Fitting a minibinder to a bacterial DUF1330 domain-containing protein

This site mixes two kinds of chemistry. Aromatic and aliphatic side chains, which favor burial, lie among arginines and acidic groups, which need water or polar partners. A binder has to cover the first kind without stranding the second.

Target: MAHIDPEREAWEAFKSLPRDQPIHMLNLIRLKPKAEYPEGHPDHGKDLTGLDAYRAYGRTTAPIFKRLGGRQVWAGKPQVMVTGPQSEAWDLAFIAEYPNADAFIAMVRDPEYRELVQHRTAGVADSRLLRLSPLEPGEGFGE

Starting binder, 68 residues: QSFGSFKSREDYQEYIRRMERRIAEVEARLKEARASGASEDEIEEIAAELEDLEDLKLLAKMAAPYSQ

The predicted pose of the binder on its target:
Amino acid sequence: MAHIDPEREAWEAFKSLPRDQPIHMLNLIRLKPKAEYPEGHPDHGKDLTGLDAYRAYGRTTAPIFKRLGGRQVWAGKPQVMVTGPQSEAWDLAFIAEYPNADAFIAMVRDPEYRELVQHRTAGVADSRLLRLSPLEPGEGFGE
Amino acid sequence: QSFGSFKSREDYQEYIRRMERRIAEVEARLKEARASGASEDEIEEIAAELEDLEDLKLLAKMAAPYSQ
Repeated sequence: MAHIDPEREAWEAFKSLPRDQPIHMLNLIRLKPKAEYPEGHPDHGKDLTGLDAYRAYGRTTAPIFKRLGGRQVWAGKPQVMVTGPQSEAWDLAFIAEYPNADAFIAMVRDPEYRELVQHRTAGVADSRLLRLSPLEPGEGFGE
Repeated sequence: QSFGSFKSREDYQEYIRRMERRIAEVEARLKEARASGASEDEIEEIAAELEDLEDLKLLAKMAAPYSQ
């Protein structure tokens, strides 16, 4: 018997799903009040908000995202959690579409993306990243 | 522990150190396999393990609220 890290288990599950069809990546983001960059980063010690950092992440990674065929297909402004714990309040919500899972994997593996992800870490207090298969609205849950 | 469930900066840093140690071990195995003339299949298998570890390290950095 092998002990499997939950992180490894989730990534293996992601890679074992179909890789040749469009995917939607649902993002729920909670931002830090103040961005937290490590010592040595050019933005360390600046008076930046978490949103400023997240915007820097979005701006700087956009060329990579678009080159791989990614696009934002849905966005909503979170307002209130009607049910669930108040600690799960979110600041940003959106869905990114990739033409297939290999495009998402290629982005995660891109060396420039890997450097730029520091902006995201600096700004994000908590997040959810959920892979979905696209469905047509209004038909999804019945027989 | 799962992605996005680090309990503290120390917990995250320990995870990253473990990942970096494992990466270094697999890199050494890959270097040795190439130097000793291991089969292409064995080399590809080790390289795939290394790639997976780098993926997990990146995803942990995306999930955690800590910069280091």

Every structure and outcome here is a computer prediction, and no binding has been measured. Each candidate is built on the baseline, the best design so far, and compared with it. Mutations are always in the binder, and the residues they contact are the target's.

1. Q: Tyr15, which rests against target Glu7, goes to Arg, and Leu53, which grazes target Arg8, goes to Asp. Does this candidate at least match the baseline? A: No, it is predicted to fall far short. No reliable bound arrangement emerges, so the contacts cannot say why. Two new charges may disturb the packing of the binder's own helices.

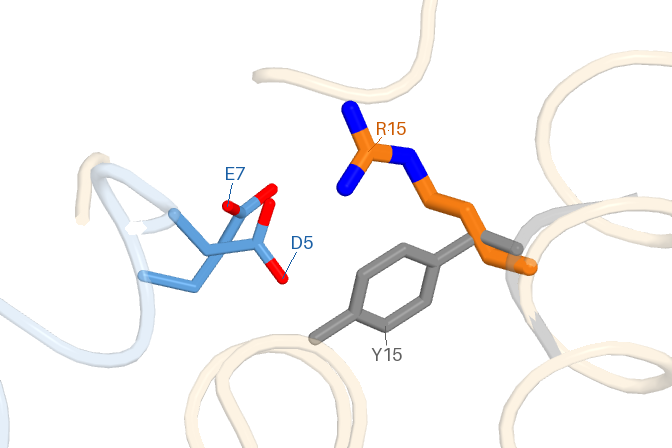
Tyr15 to Arg, overlaid on the baseline pose near target Asp5 and Glu7, with the old side chain gray, the new one orange and target residues blue. Each close-up shows one of several predicted models, with close polar atoms joined by dashes; the text counts only contacts that most of the models share.

2. Q: The mutations are Gln1 to Leu, Met62 to Phe and Pro65 to Lys. Gln1 has no lasting contact, Met62 lies against target Val117 and Arg120, and Pro65 meets target Ala125 and hydrogen-bonds through its backbone to Lys32. Improvement or regression? A: A predicted regression. Phe62 adds contacts with target Tyr113 and Leu129, but Lys65 loses the bond and only brushes the surface. Losing the rigid proline may outweigh the extra packing.

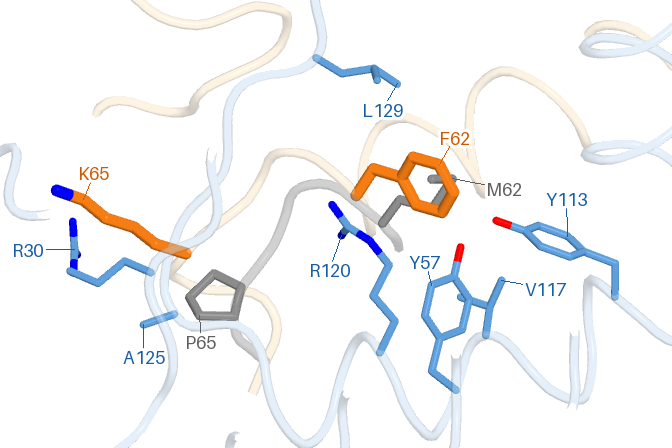
Met62 to Phe and Pro65 to Lys, with target Tyr113, Val117, Arg120, Ala125 and Leu129.

3. Q: Pro65, beside target Lys32 and Ala125, goes to Glu. Ser67, hydrogen-bonded to the backbone of target Glu36, goes to Trp. Is binding better or worse? A: Worse, as modelled. Glu65 sits near target Asp126, where like charges probably repel, and Trp67 finds no stable partner.

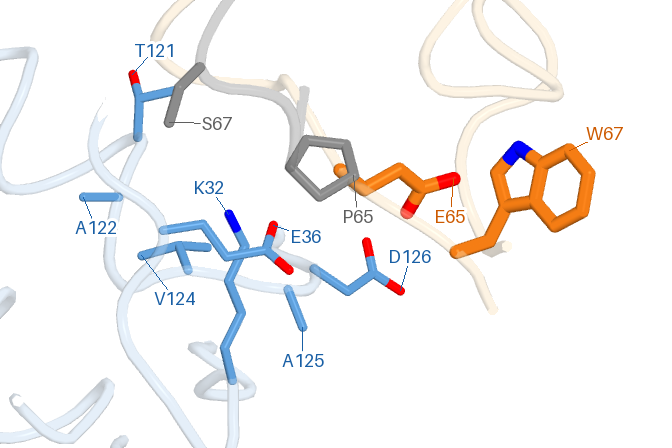
Pro65 to Glu and Ser67 to Trp, with target Lys32, Glu36, Ala125 and Asp126.

4. Q: Take Gln1 to Ile, Phe3 to Ile and Ser67 to Asp. Gln1 is free, Phe3 touches target Glu7 and Ala10, and Ser67 bonds to target Glu36. Is affinity gained or lost? A: Neither, by prediction, and the baseline stays. Ile3 settles against target Pro6 and Glu7, while Asp67 drops the bond. The binder's ends appear tolerant.

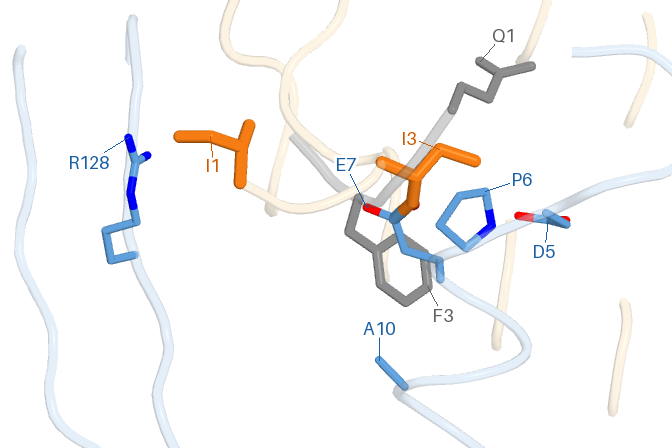
Phe3 to Ile and Gln1 to Ile, with target Pro6, Glu7, Ala10 and Arg128.

5. Q: Here the mutations are Glu51 to Met, Leu53 to Tyr and Asp55 to Asn. Both acids form salt bridges with target Arg109, Asp55 also binds target Arg114 and Trp11, and Leu53 skims Arg8. Stronger, weaker or unchanged? A: Predicted to be much weaker, with no dependable pose. Removing both acids plausibly strands the arginines, although Tyr53 may share the blame.

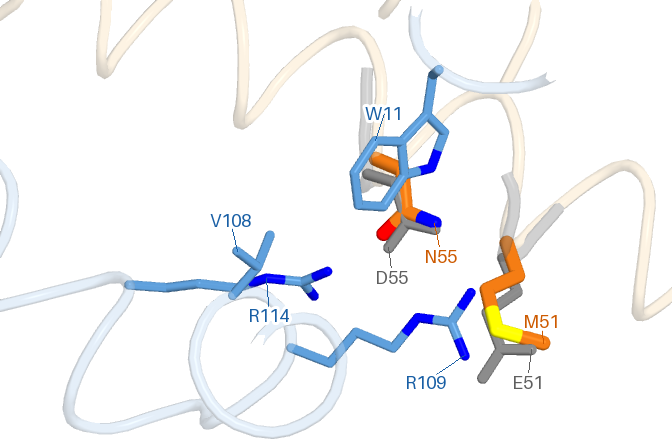
Asp55 to Asn and Glu51 to Met, overlaid on the baseline pose beside target Trp11, Arg109 and Arg114.

6. Q: Gln1 to Lys, at the free end, joins Leu58 to Phe and Leu59 to Phe. Leu58 contacts target Val108, Arg114 and Val117, and Leu59 contacts target Trp11. Harmful or helpful? A: Apparently neither in the model, so the baseline stands. Phe58 additionally reaches target Tyr113, and Phe59 reaches Phe104 and Val108. This nonpolar patch seems to accept the rings without rewarding their bulk.

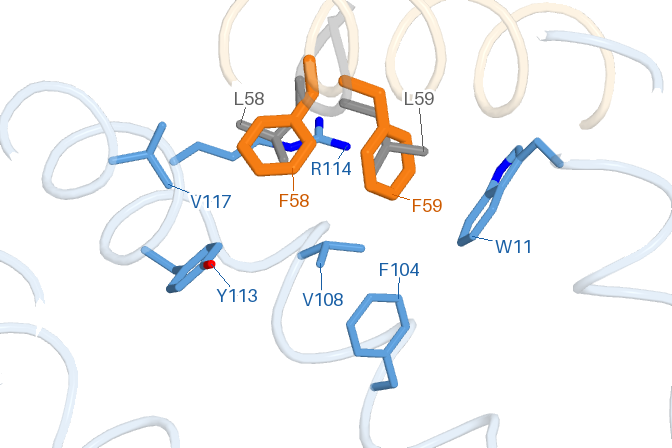
Leu58 to Phe and Leu59 to Phe, with target Trp11, Phe104, Val108, Tyr113 and Val117.

7. Q: Met19, with no regular target partner, goes to Lys, and Glu51, salt-bridged to target Arg109, goes to Gln. Does the candidate clear the bar set by the baseline? A: Yes, it is predicted to surpass it, and both mutations carry forward. Lys19 forms a salt bridge with target Asp5, while Gln51 still lies against Arg109. The new charge pair may help, and with binder Asp55 serving Arg109, a second acid may be unnecessary.

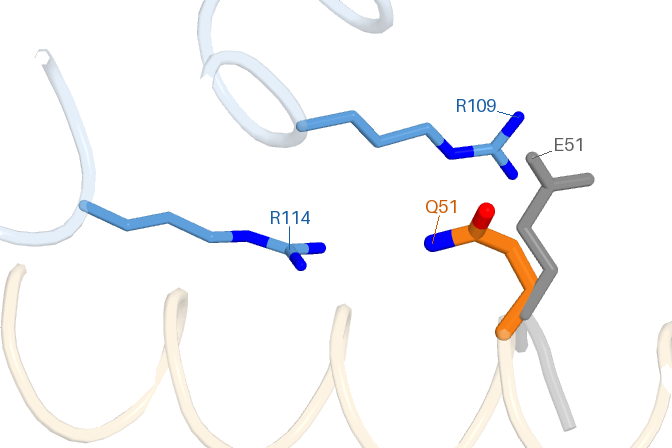
Glu51 to Gln, with target Arg109 and Arg114.

8. Q: Consider Leu58 to Val, Ala64 to Gly and Tyr66 to Gly. Leu58 now touches target Val108, Tyr113, Arg114 and Val117, Ala64 touches target Asp126, and Tyr66 hydrogen-bonds to target Glu36. Is this an improvement or a regression? A: A computed improvement, and the new baseline. Val58 keeps all those partners but Val117, Gly66 bonds backbone to backbone with target Ala125, and binder Leu59 reaches target Phe104. Smaller side chains may let the helix and tail settle in, though no single mutation can be credited.

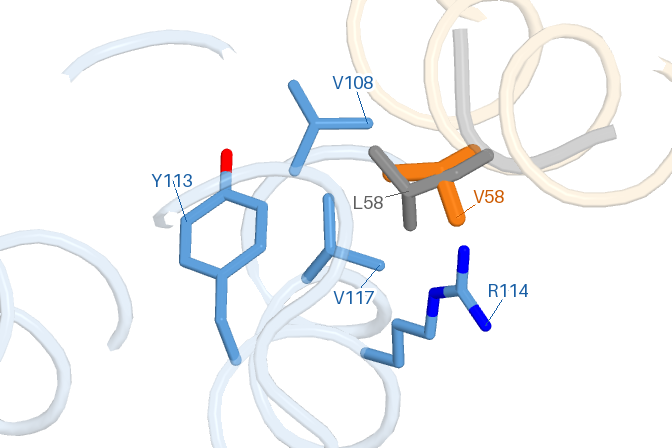
Leu58 to Val, with target Val108, Tyr113, Arg114 and Val117.

9. Q: Gln51, against target Arg109 and now hydrogen-bonded to Arg114, goes to Glu. Val58, on target Val108, Tyr113 and Arg114, goes to Ala. Does this leave binding better or worse? A: Predicted worse. Glu51 regains the Arg109 salt bridge but lacks the Arg114 bond, and Ala58 hardly reaches the target. Alanine is probably too small to cover the patch.

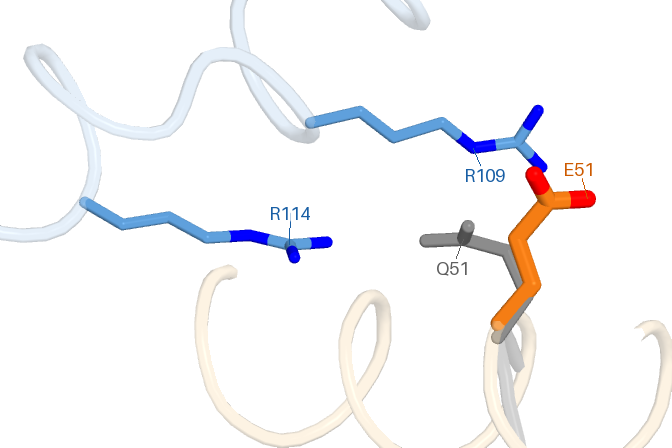
Gln51 to Glu, with target Arg109 and Arg114.

10. Q: Asp52, paired with target Lys15 but close to the like-charged Glu12, goes to Thr. Leu56, against target Glu7, Arg8 and Trp11, goes to Glu. Does affinity rise or fall? A: Predicted affinity holds level, and neither mutation is kept. Thr52 touches target Arg8, and Glu56 forms a salt bridge with it but leaves Trp11. Improved charge pairing may offset the lost packing.

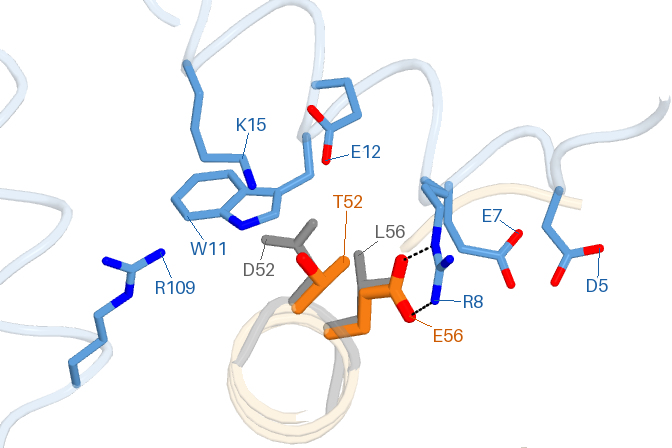
Leu56 to Glu and Asp52 to Thr, with target Arg8, Trp11, Glu12 and Lys15.

11. Q: The candidate carries Asp55 to Glu, Lys61 to Leu and Ala63 to Gln. Asp55 binds target Trp11, Arg109 and Arg114. Lys61 touches target Val117, and the backbones at 61 and 63 bond to target Thr121 and Ser127, respectively. Which bin: stronger, weaker or no change? A: No predicted change, so the baseline remains. Glu55 keeps Trp11 and Arg109 and exchanges Arg114 for target Lys15, suggesting that either acid can serve. Leu61 and Gln63 preserve the old contacts.

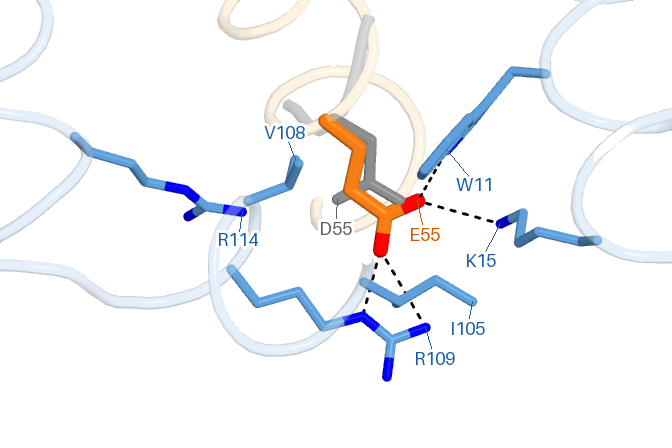
Asp55 to Glu, with target Trp11, Lys15, Arg109 and Arg114.

12. Q: Leu56, lying on target Glu7, Arg8 and Trp11, goes to Arg, and Val58, on the target's Val108 patch, goes to Tyr. Is that helpful or harmful? A: Harmful, according to the prediction. Arg56 pairs with target Asp5 and Glu7 but sits close to the positive Arg8. Tyr58 loses Val108 and Tyr113, touching Arg114 and Val117. Since Phe was tolerated earlier, the hydroxyl or the repulsion is a likelier cause than ring size alone.

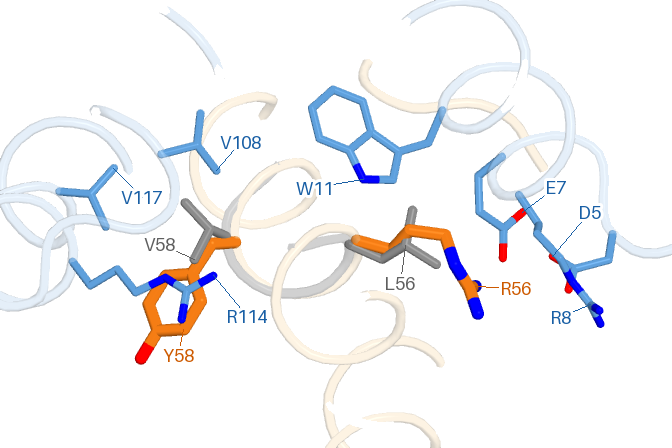
Leu56 to Arg and Val58 to Tyr, with target Asp5, Glu7, Arg8, Val108 and Val117.

13. Q: Take Ser2 to His, Asp55 to Asn and Ala63 to His. Ser2 grazes target Glu7, Asp55 binds target Trp11, Arg109 and Arg114, and Ala63 bonds to target Ser127. Is the result at least as good as the baseline? A: No, it falls short in the model. His63 adds a hydrogen bond to target Asp126, but Asn55 loses both salt bridges and the Trp11 hydrogen bond, while still bonding to Arg114. The missing charge is the likely cost.

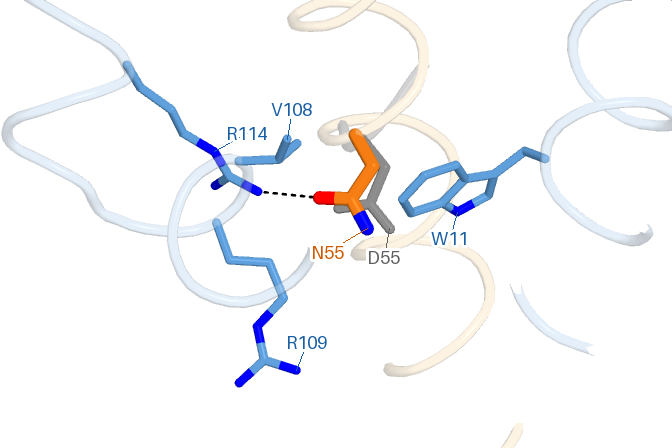
Asp55 to Asn, with target Trp11, Val108, Arg109 and Arg114.

14. Q: Asp52, near target Glu12 and Lys15, goes to Met. It comes with Lys61 to Leu, beside target Val117 and Thr121, and Ala63 to Gln, beside target Ser127. Does binding improve or regress? A: It is predicted to improve, and all three enter the baseline. Met52 spreads across target Arg8, Trp11 and Glu12, and binder Glu49 gains a salt bridge with Arg8. Leu61 and Gln63 keep the same contacts and brought no gain alongside Glu55. That points to Met52, which probably helps by replacing an awkward charge with flexible nonpolar cover.

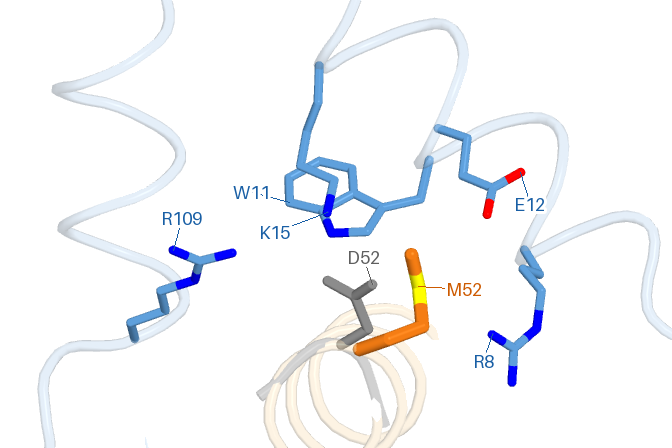
Asp52 to Met, with target Arg8, Trp11, Glu12 and Lys15.

15. Q: The mutations are Tyr12 to Thr, Val58 to Gln and Met62 to Trp. Tyr12 skims target Thr121, Val58 contacts target Val108 and Arg114, and Met62 contacts target Tyr113 and Arg120. Better or worse than the baseline? A: Far worse by prediction, with no convincing complex to inspect. Gln58 may be too polar and Trp62 too large, or losing Tyr12 may loosen the binder's fold.

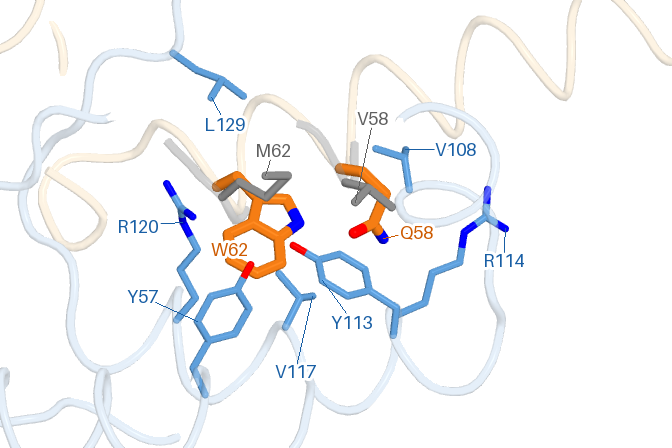
Met62 to Trp and Val58 to Gln, overlaid on the baseline pose among target Val108, Tyr113, Val117 and Arg120.

16. Q: Val58, on target Val108 and Arg114, goes to Thr, and Met62, on target Tyr113 and Arg120, goes to Asp. Does the candidate gain or lose affinity? A: It loses a great deal of predicted affinity and finds no trustworthy pose. Burying a hydroxyl and a carboxylate on this largely nonpolar surface is probably costly, even with arginines nearby.

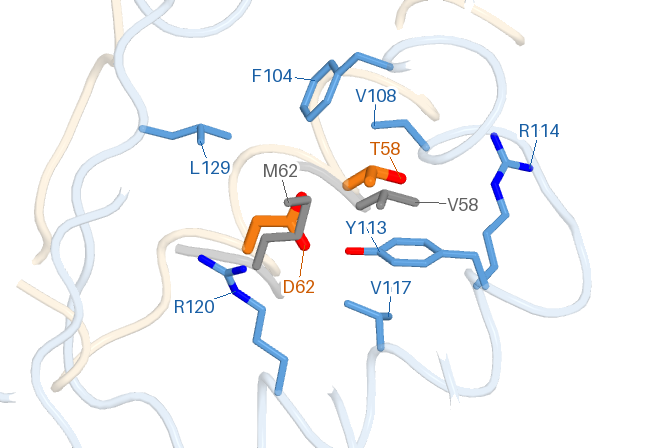
Met62 to Asp and Val58 to Thr, overlaid on the baseline pose among target Phe104, Val108, Tyr113, Arg120 and Leu129.

Candidate 14 is the best overall, with a confidently modelled interface and a predicted ranking far above the start. It carries Lys19, Gln51, Met52, Val58, Leu61, Gln63, Gly64 and Gly66.

Final binder: QSFGSFKSREDYQEYIRRKERRIAEVEARLKEARASGASEDEIEEIAAELQMLEDLKVLALMQGPGSQ

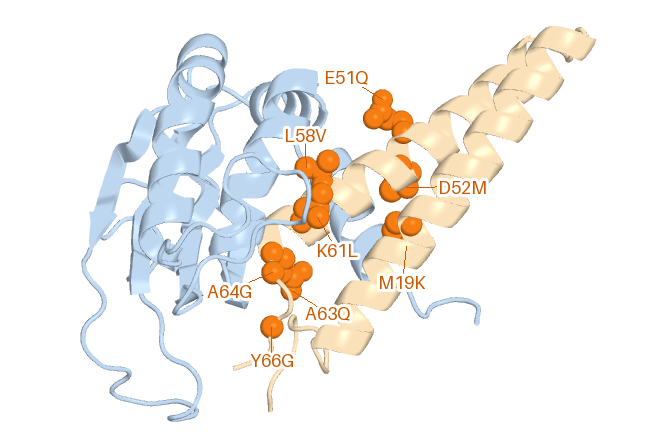
The final complex, with the target pale blue, the binder pale orange and side chains that differ from the start as orange spheres.

What does this target want? The predictions favor a binder whose second helix lays nonpolar side chains across target Trp11, Phe104, Val108 and Tyr113: Met52, Leu56, Val58, Leu59 and Met62. They favor an acid at binder position 55, facing target Trp11 and Arg109, while neutral Gln suffices at 51. At the edges, binder Lys19 and Glu49 pair with target Asp5 and Arg8. Binder Pro65, flanked by glycines, sits in a stretch whose backbone bonds to target Ser127 and Ala125.

The predictions argue against neutralizing position 55, putting polar groups at 58 or 62, shrinking 58 to Ala, enlarging Met62 to an aromatic, or replacing Pro65 with a charged residue. Mutations that charge Tyr15 and Leu53 together, or put Arg at 56, also look unfavorable. All were tested in combinations, so each warning about a single position is an inference.